# A nanobody against a Hymenobacter sorting-domain protein

The target is a T9SS type A sorting domain-containing protein from Hymenobacter, and the sequence used here may be just one domain of it.

Target: MQLELTGLKAQGPVKVDVVNTLGQVVLQAKAPVRQGAVAETLDLSSLPTGIYSVRVHAQEGTVVKRLVKE

The binder is a nanobody, numbered sequentially along its chain rather than by an antibody scheme.

Starting design: EVQLVESGGGLVQPGGSLRLSCAASGRTLSTFTTAWFRQAPGQEREFVAGIRLISGSTLYADSVRGRFTNSRDNSKNTLYLQMNSLRAEDTAVYYCAADDYRQIVTIEDAEMYSYWGQGTLVTVSS

Predicted structure:
């Protein structure tokens, strides 16, 4: 999965949670912020097929994206 | 509390070898993403080698590939860096680093790591 965010003011890495439909965190990752942006690939190969929420926790707030894993 | 203690640094001639050790306490190394970094005087801290938590795969900086070997002995809870064919430009303080997140997207980035040792000095000089 490609993760792309822009306009971030955070210093240092952001924390990323992948959450299943039951609200359980099933993967945690850290990603660097470069010039106010995150542009990284997450490895989701350990996750079963299904629907997930990807939550990116930055200093200025949390961004949530929907993910359908095939 | 997690602690990392490096050892094995010293003075060595060019072409020589050293093995660095990083002893971990507080938690089992198999639960960490681990890496070695180094910092020469007047230089920025630079990635040397790292081991991903999930895959167990090892990444090396191009400057050390083929000369350095990163390994782990889980029975001793210790990370090793075997350094062969040492050169003057390998002179630096070497640091052991670790983090317990399951996926560190850029393991070569020092900002990703929460746990650091105090460093061990390696001097390569004739």
């Amino acid at each position: 999965m490609q993760l792309e965010l822009t306009g971030l003011k955070a210093q240092g890495p952001v924390k990323v949670d992948v959450v299943n439909t039951l609200g359980q965190v099933v993967l945690q990752a850290k990603a660097p912020v470069r010039q106010g942006a995150v542009a990284e690939t997450l490895d989701l190969s350990s996750l079963p097929t299904g629907i997930y929420s990807v939550r990116v926790h930055a200093q200025e707030g949390t961004v949530v994206k929907r993910l359908v894993k095939e | 509390e997690v602690q990392l203690v490096e050892s094995g640094g010293g003075l060595v001639q060019p072409g020589g070898s050293l093995r660095l050790s990083c002893a971990a306490s507080g938690r089992t190394l198999s639960t960490f993403t681990t890496a070695w970094f180094r910092q020469a005087p007047g230089q920025e801290r630079e990635f040397v080698a790292g081991i991903r938590l999930i895959s167990g795969s090892t990444l090396y900086a191009d400057s050390v590939r083929g000369r350095f070997t990163n390994s782990r002995d889980n029975s001793k809870n210790t990370l090793y860096l075997q350094m062969n064919s040492l050169r003057a430009e390998d002179t630096a303080v070497y640091y052991c680093a670790a983090d317990d997140y399951r996926q560190i997207v850029t393991i070569e980035d020092a900002e990703m790591y929460s746990y650091w040792g105090q460093g061990t000095l390696v001097t390569v000089s004739s």

The site centres on the target strand from Leu27 to Ala31, flanked by Pro13, Lys15, Pro32, Arg34 and the stretch from Glu40 to Asp43. The nanobody meets it with its CDR3 loop. All structures and effects on binding here are computed, not measured. Each trial makes replacements in the parent, the best design so far, and is compared with it.

## CDR3 along the target strand

Q: Is Y101S+D109H worth pursuing for binding?

A: No, it is predicted to bind worse. In the parent, Tyr101 lies against the target's Lys15, Gln28, Ala29 and Lys30, while Asp109 forms a salt bridge with its Arg34. The variant cannot be placed reliably. Losing either the ring or the charge could be responsible.

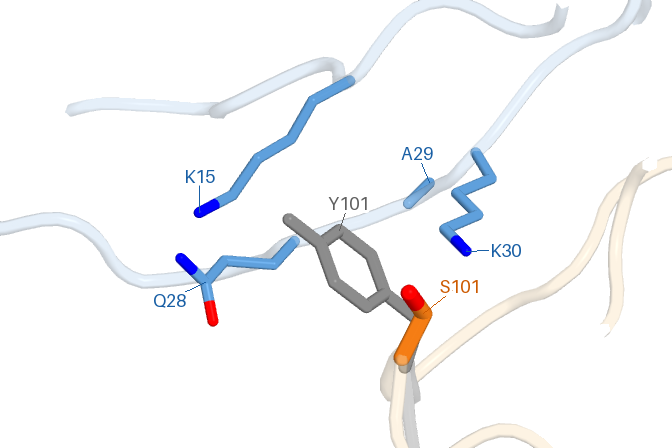
Y101S beside target Lys15, Gln28, Ala29 and Lys30, with the old side chain gray, the new one orange and target residues blue. These views use one predicted model apiece and draw its polar contacts as dashes; the description keeps to bonds found in a majority of the models.

Q: How would binding shift with Y101V+S114D?

A: It is predicted to strengthen, and this becomes the parent. Val101 gives up the target's Lys15 but still covers Gln28, Ala29 and Lys30. Asp114 turns serine's hydrogen bond to Lys30 into a salt bridge, though the binder's Ile104 eases away from that lysine. The added charge pairing is a plausible source of the gain, but neither replacement is tested alone.

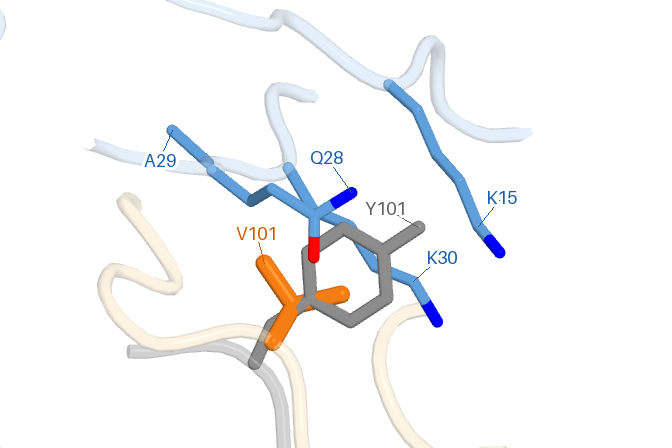
Y101V with target Lys15, Gln28, Ala29 and Lys30.

Q: Does R102D+D109E impair binding?

A: No, modelled binding improves, and both replacements carry forward. Arg102 only grazes the target's Gln28, whereas Asp102 rests against Leu27 and hydrogen-bonds to the Gln28 backbone, including through its own main chain. Glu109 keeps the salt bridge to Arg34. The new contacts suggest that the loop fits the strand more closely.

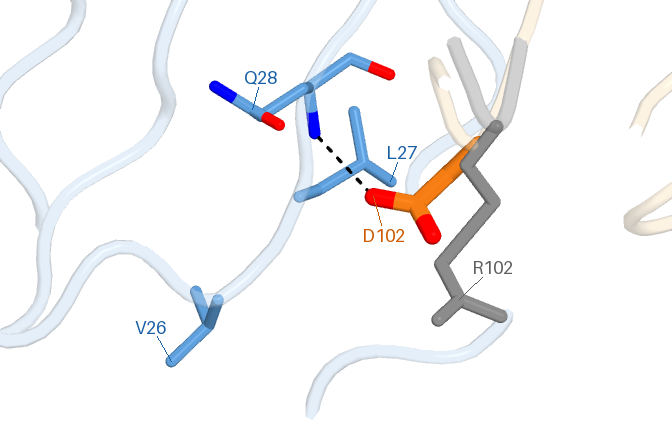
R102D with target Val26, Leu27 and Gln28.

Q: Will the target be bound less tightly after I104V+E109S?

A: No, about equally tightly in the prediction, so the parent stays. Val104, like isoleucine, just brushes the target's Lys30. Ser109 gives up the Arg34 salt bridge, while the binder's Val105 gains contact with Lys30. That bridge may be dispensable, or its loss may be offset.

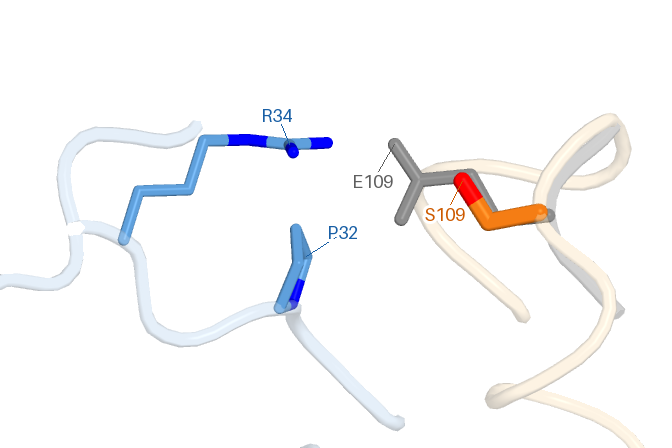
E109S with target Pro32 and Arg34.

Q: Is I104L+V105L worth pursuing?

A: Yes, it is predicted to bind better and becomes the parent. Leu104 settles against the target's Lys30. Leu105 keeps valine's backbone hydrogen bond to Lys30 and its contacts with Ala31 and Glu40, and now also leans on Lys30 and Leu42. Leucine branches farther from the backbone, which probably helps it reach these surfaces, including the lysine's hydrocarbon stem.

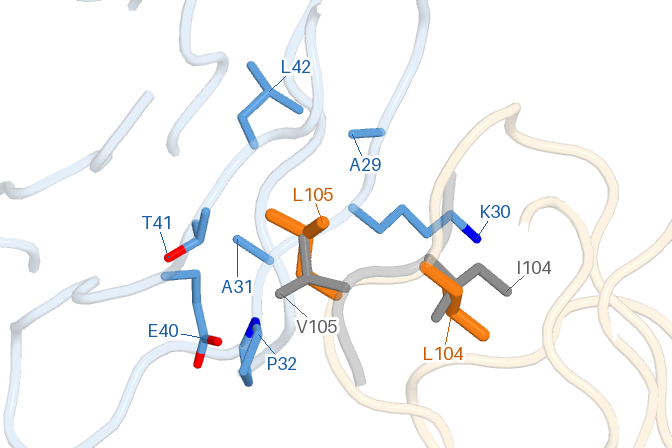
I104L+V105L with target Lys30, Ala31, Glu40 and Leu42.

## Around the target's Lys30

Q: How would binding shift with D99N+Q103Y?

A: It is expected to weaken sharply. The parent's Asp99 forms a salt bridge with the target's Lys30, while Gln103 pairs backbone to backbone with Gln28 and Lys30 and hydrogen-bonds to the Asp43 main chain. No dependable arrangement emerges for the variant. Asparagine removes a charge and tyrosine may crowd the strand pairing, so either could contribute.

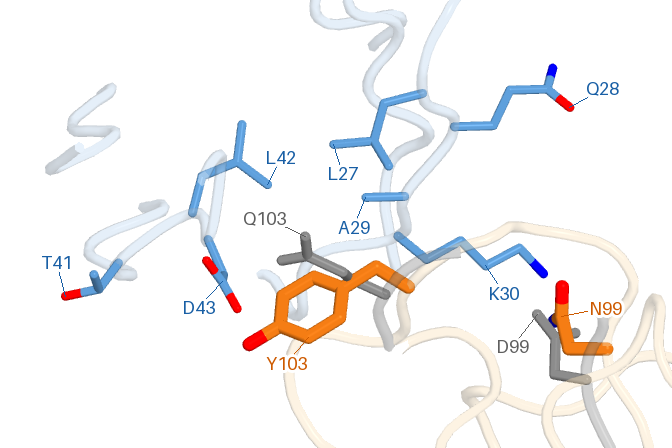
D99N+Q103Y with target Gln28, Lys30 and Asp43.

Q: Does L104R+D114S impair binding?

A: Yes, predicted binding is badly impaired. Leu104 and Asp114 both engage the target's Lys30 in the parent, and the variant has no trustworthy placement. Adding a positive charge near the lysine while removing a negative one is probably unfavorable. The starting design accommodates Ser114, which casts some suspicion on the arginine.

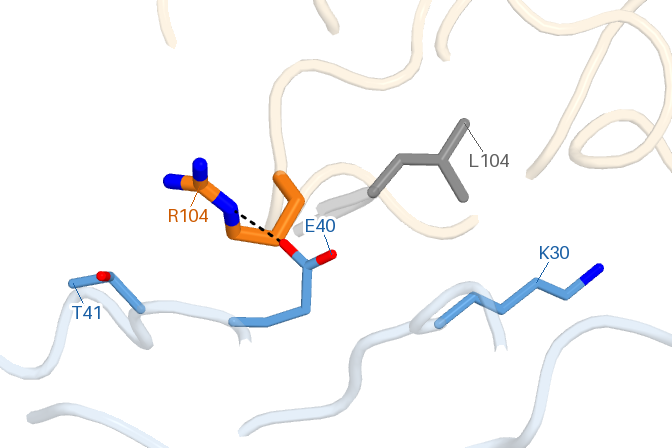
L104R with target Lys30, Glu40 and Thr41.

## The rim and core of the CDR3 contact

Q: Will the target be bound less tightly after E108D?

A: No, computed binding is about the same, and the parent stays. Neither acid at binder position 108 makes lasting contact with the target, so shortening the side chain probably has little to disturb.

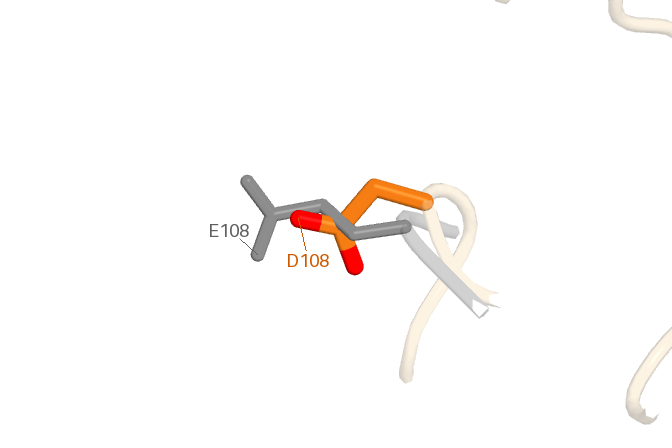
E108D, with no target residue close enough to draw.

Q: Is D102S+D114E worth pursuing?

A: No, it is predicted to bind far worse. Ser102 keeps the hydrogen bonds to the target's Gln28 but loses Leu27. Glu114 hardly reaches Lys30 and forms no salt bridge, although the binder's Gln103 picks up Ala29. Glutamate preserves the charge at 114, so side-chain length appears to matter for that bridge, but the two losses cannot be weighed separately.

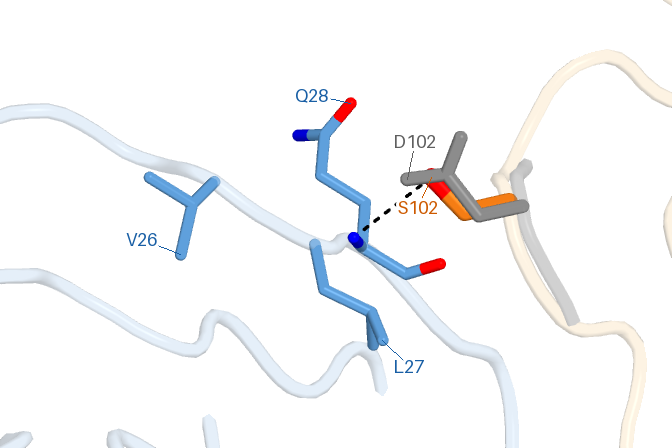
D102S with target Val26, Leu27 and Gln28.

Q: How would binding shift with L104R+M112D?

A: The prediction is a steep decline. The parent's Met112 spreads over the target's Pro13, Lys30, Ala31 and Pro32, and its backbone hydrogen-bonds to Lys30. The variant cannot be positioned with confidence. A short, charged aspartate seems ill suited to that largely nonpolar patch, and arginine again replaces the leucine beside Lys30.

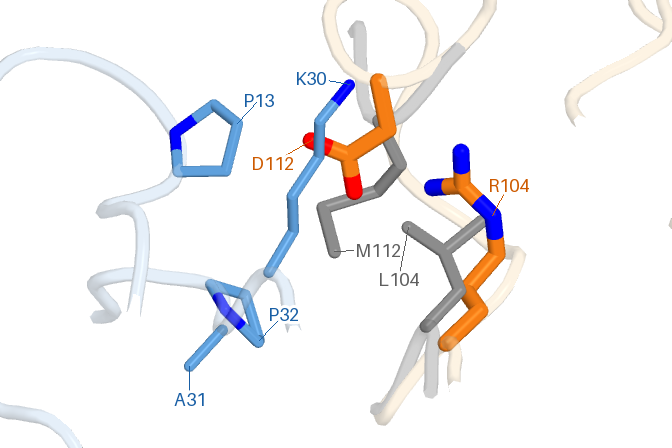
L104R+M112D with target Pro13, Lys30, Ala31 and Pro32.

Q: Does D99Q+L105T impair binding?

A: Yes, severely, according to the prediction, which leaves the variant's placement unresolved. Glutamine cannot make Asp99's salt bridge to the target's Lys30. Threonine is shorter and more polar than Leu105, so it probably covers Ala31, Glu40 and Leu42 less well.

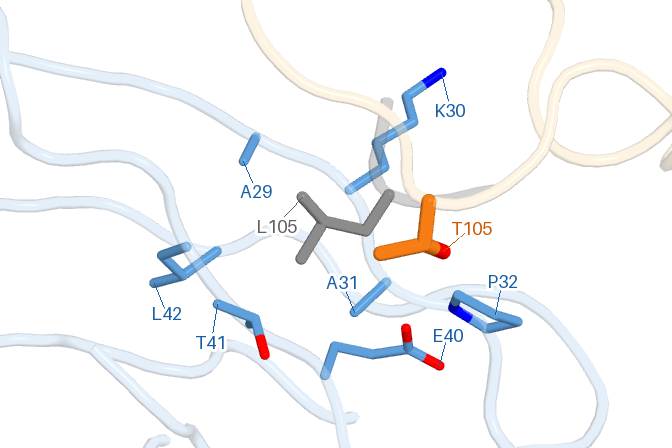
L105T with target Lys30, Ala31, Glu40 and Leu42.

Q: Will the target be bound less tightly after V101D+L104F?

A: Yes, much less tightly in the prediction, and no reliable complex emerges. Aspartate puts a charge where Val101 covers the target's Gln28, Ala29 and Lys30, and phenylalanine puts a rigid ring where Leu104 meets Lys30. The cost of burying that charge, crowding by the ring, or both could explain it.

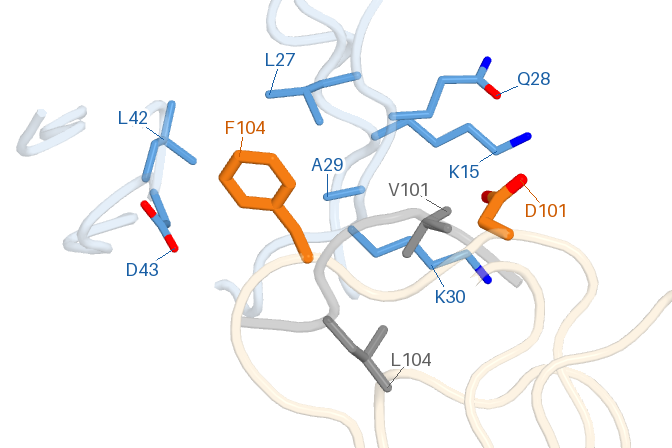
V101D+L104F with target Gln28, Ala29 and Lys30.

Q: Is D99N worth pursuing on its own?

A: No, it is predicted to bind worse. Asn99 loses the salt bridge and only skims the target's Lys30, and the binder's Val101 also loses contact with that lysine. Asparagine is nearly the same shape as aspartate, so this points to the charge itself. The decline is smaller than with D99N+Q103Y, suggesting that tyrosine adds its own penalty, though the parent offers no test of Q103Y alone.

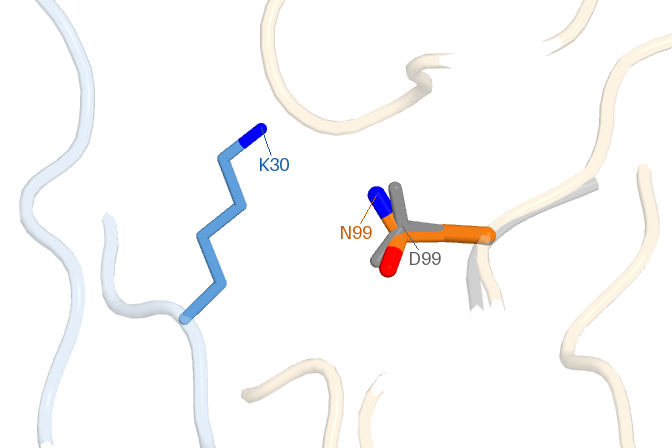
D99N with target Lys30.

## CDR2 and its CDR3 neighbors

Q: How would binding shift with S55D?

A: It is predicted to strengthen, and this becomes the parent. Neither serine nor aspartate at this CDR2 position keeps in touch with the target, but the binder's adjacent Ile54 now meets the target's Asp43. The effect may be indirect, through loop position or overall charge, and the contacts do not settle which.

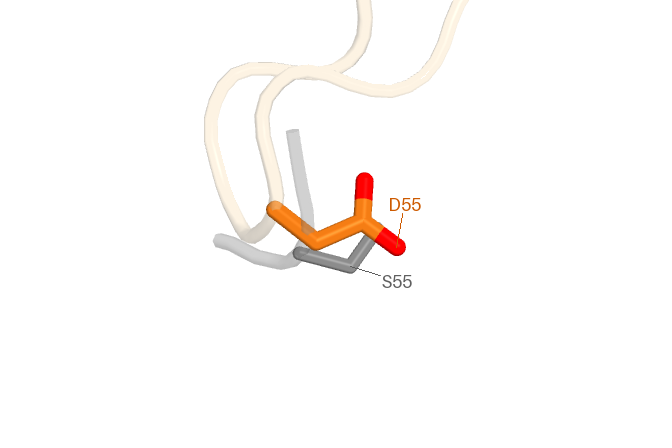
S55D, with no target residue near enough to draw.

Q: Does L104T+L105P impair binding?

A: Yes, modelled binding falls sharply. Thr104 loses the target's Lys30, and Pro105 retains only Glu40. Proline has no backbone NH to donate, which probably explains the missing hydrogen bond to Lys30. The disruption spreads: the binder's Thr106 leaves Pro32 and its Met112 no longer rests on Lys30 or Ala31, although Gln103 gains Ala29.

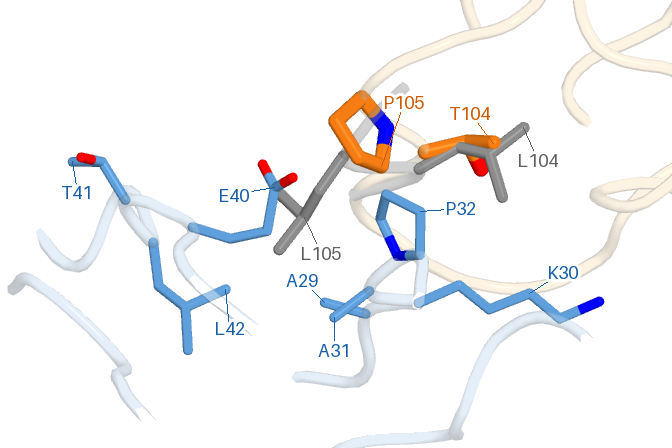
L104T+L105P with target Lys30, Ala31, Glu40 and Leu42.

Q: Will the target be bound less tightly after D102S+E111Y?

A: Yes, far less tightly by prediction. Tyr111 extends glutamate's contact with the target's Pro13 to Gly12 and Pro32, and the binder's Gln103 gains Ala29. However, Ser102 again loses Leu27, and the binder's Ile54 slips off Asp43. Both variants carrying D102S fare badly, which implicates it without proof. Extra contacts do not guarantee a better prediction.

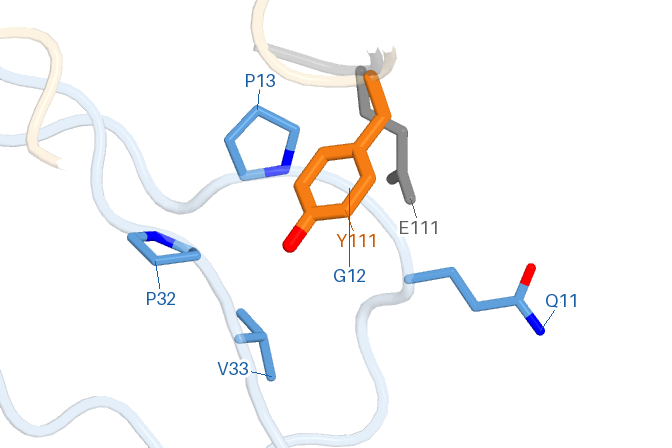
E111Y with target Gly12, Pro13 and Pro32.

## What this target wants

The best design carries S55D+Y101V+R102D+I104L+V105L+D109E+S114D. It is predicted to bind far better than the starting design, with moderate confidence in the modelled interface.

Final design: EVQLVESGGGLVQPGGSLRLSCAASGRTLSTFTTAWFRQAPGQEREFVAGIRLIDGSTLYADSVRGRFTNSRDNSKNTLYLQMNSLRAEDTAVYYCAADDVDQLLTIEEAEMYDYWGQGTLVTVSS

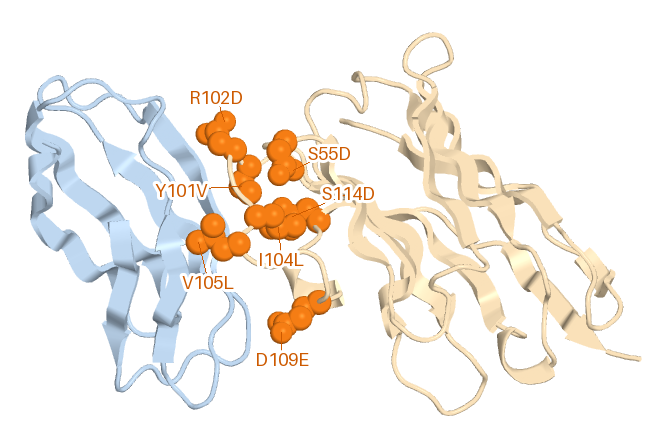
The final complex, with the target pale blue, the binder pale orange and side chains that differ from the start as orange spheres.

The predictions favor a binder built around the target's Lys30. Aspartates at binder positions 99 and 114 pair with its charge, while Val101, Leu104, Leu105 and Met112 supply nonpolar contact with it and the surrounding surface. Asp102, Gln103 and Leu105 hold the target strand through backbone hydrogen bonds, with Asp102 also covering Leu27. Away from this core, Asp55 is favored, while positions 108 and 109 appear more forgiving.

The clearest thing to avoid is neutralizing Asp99. The other warnings come from paired replacements and are less certain: serine or aspartate at 101, serine at 102, tyrosine at 103, arginine, phenylalanine or threonine at 104, threonine or proline at 105, aspartate at 112 and glutamate at 114. Overall, the predictions favor short acids at the tip of Lys30, aliphatic side chains along its stem and undisturbed backbone pairing with its strand.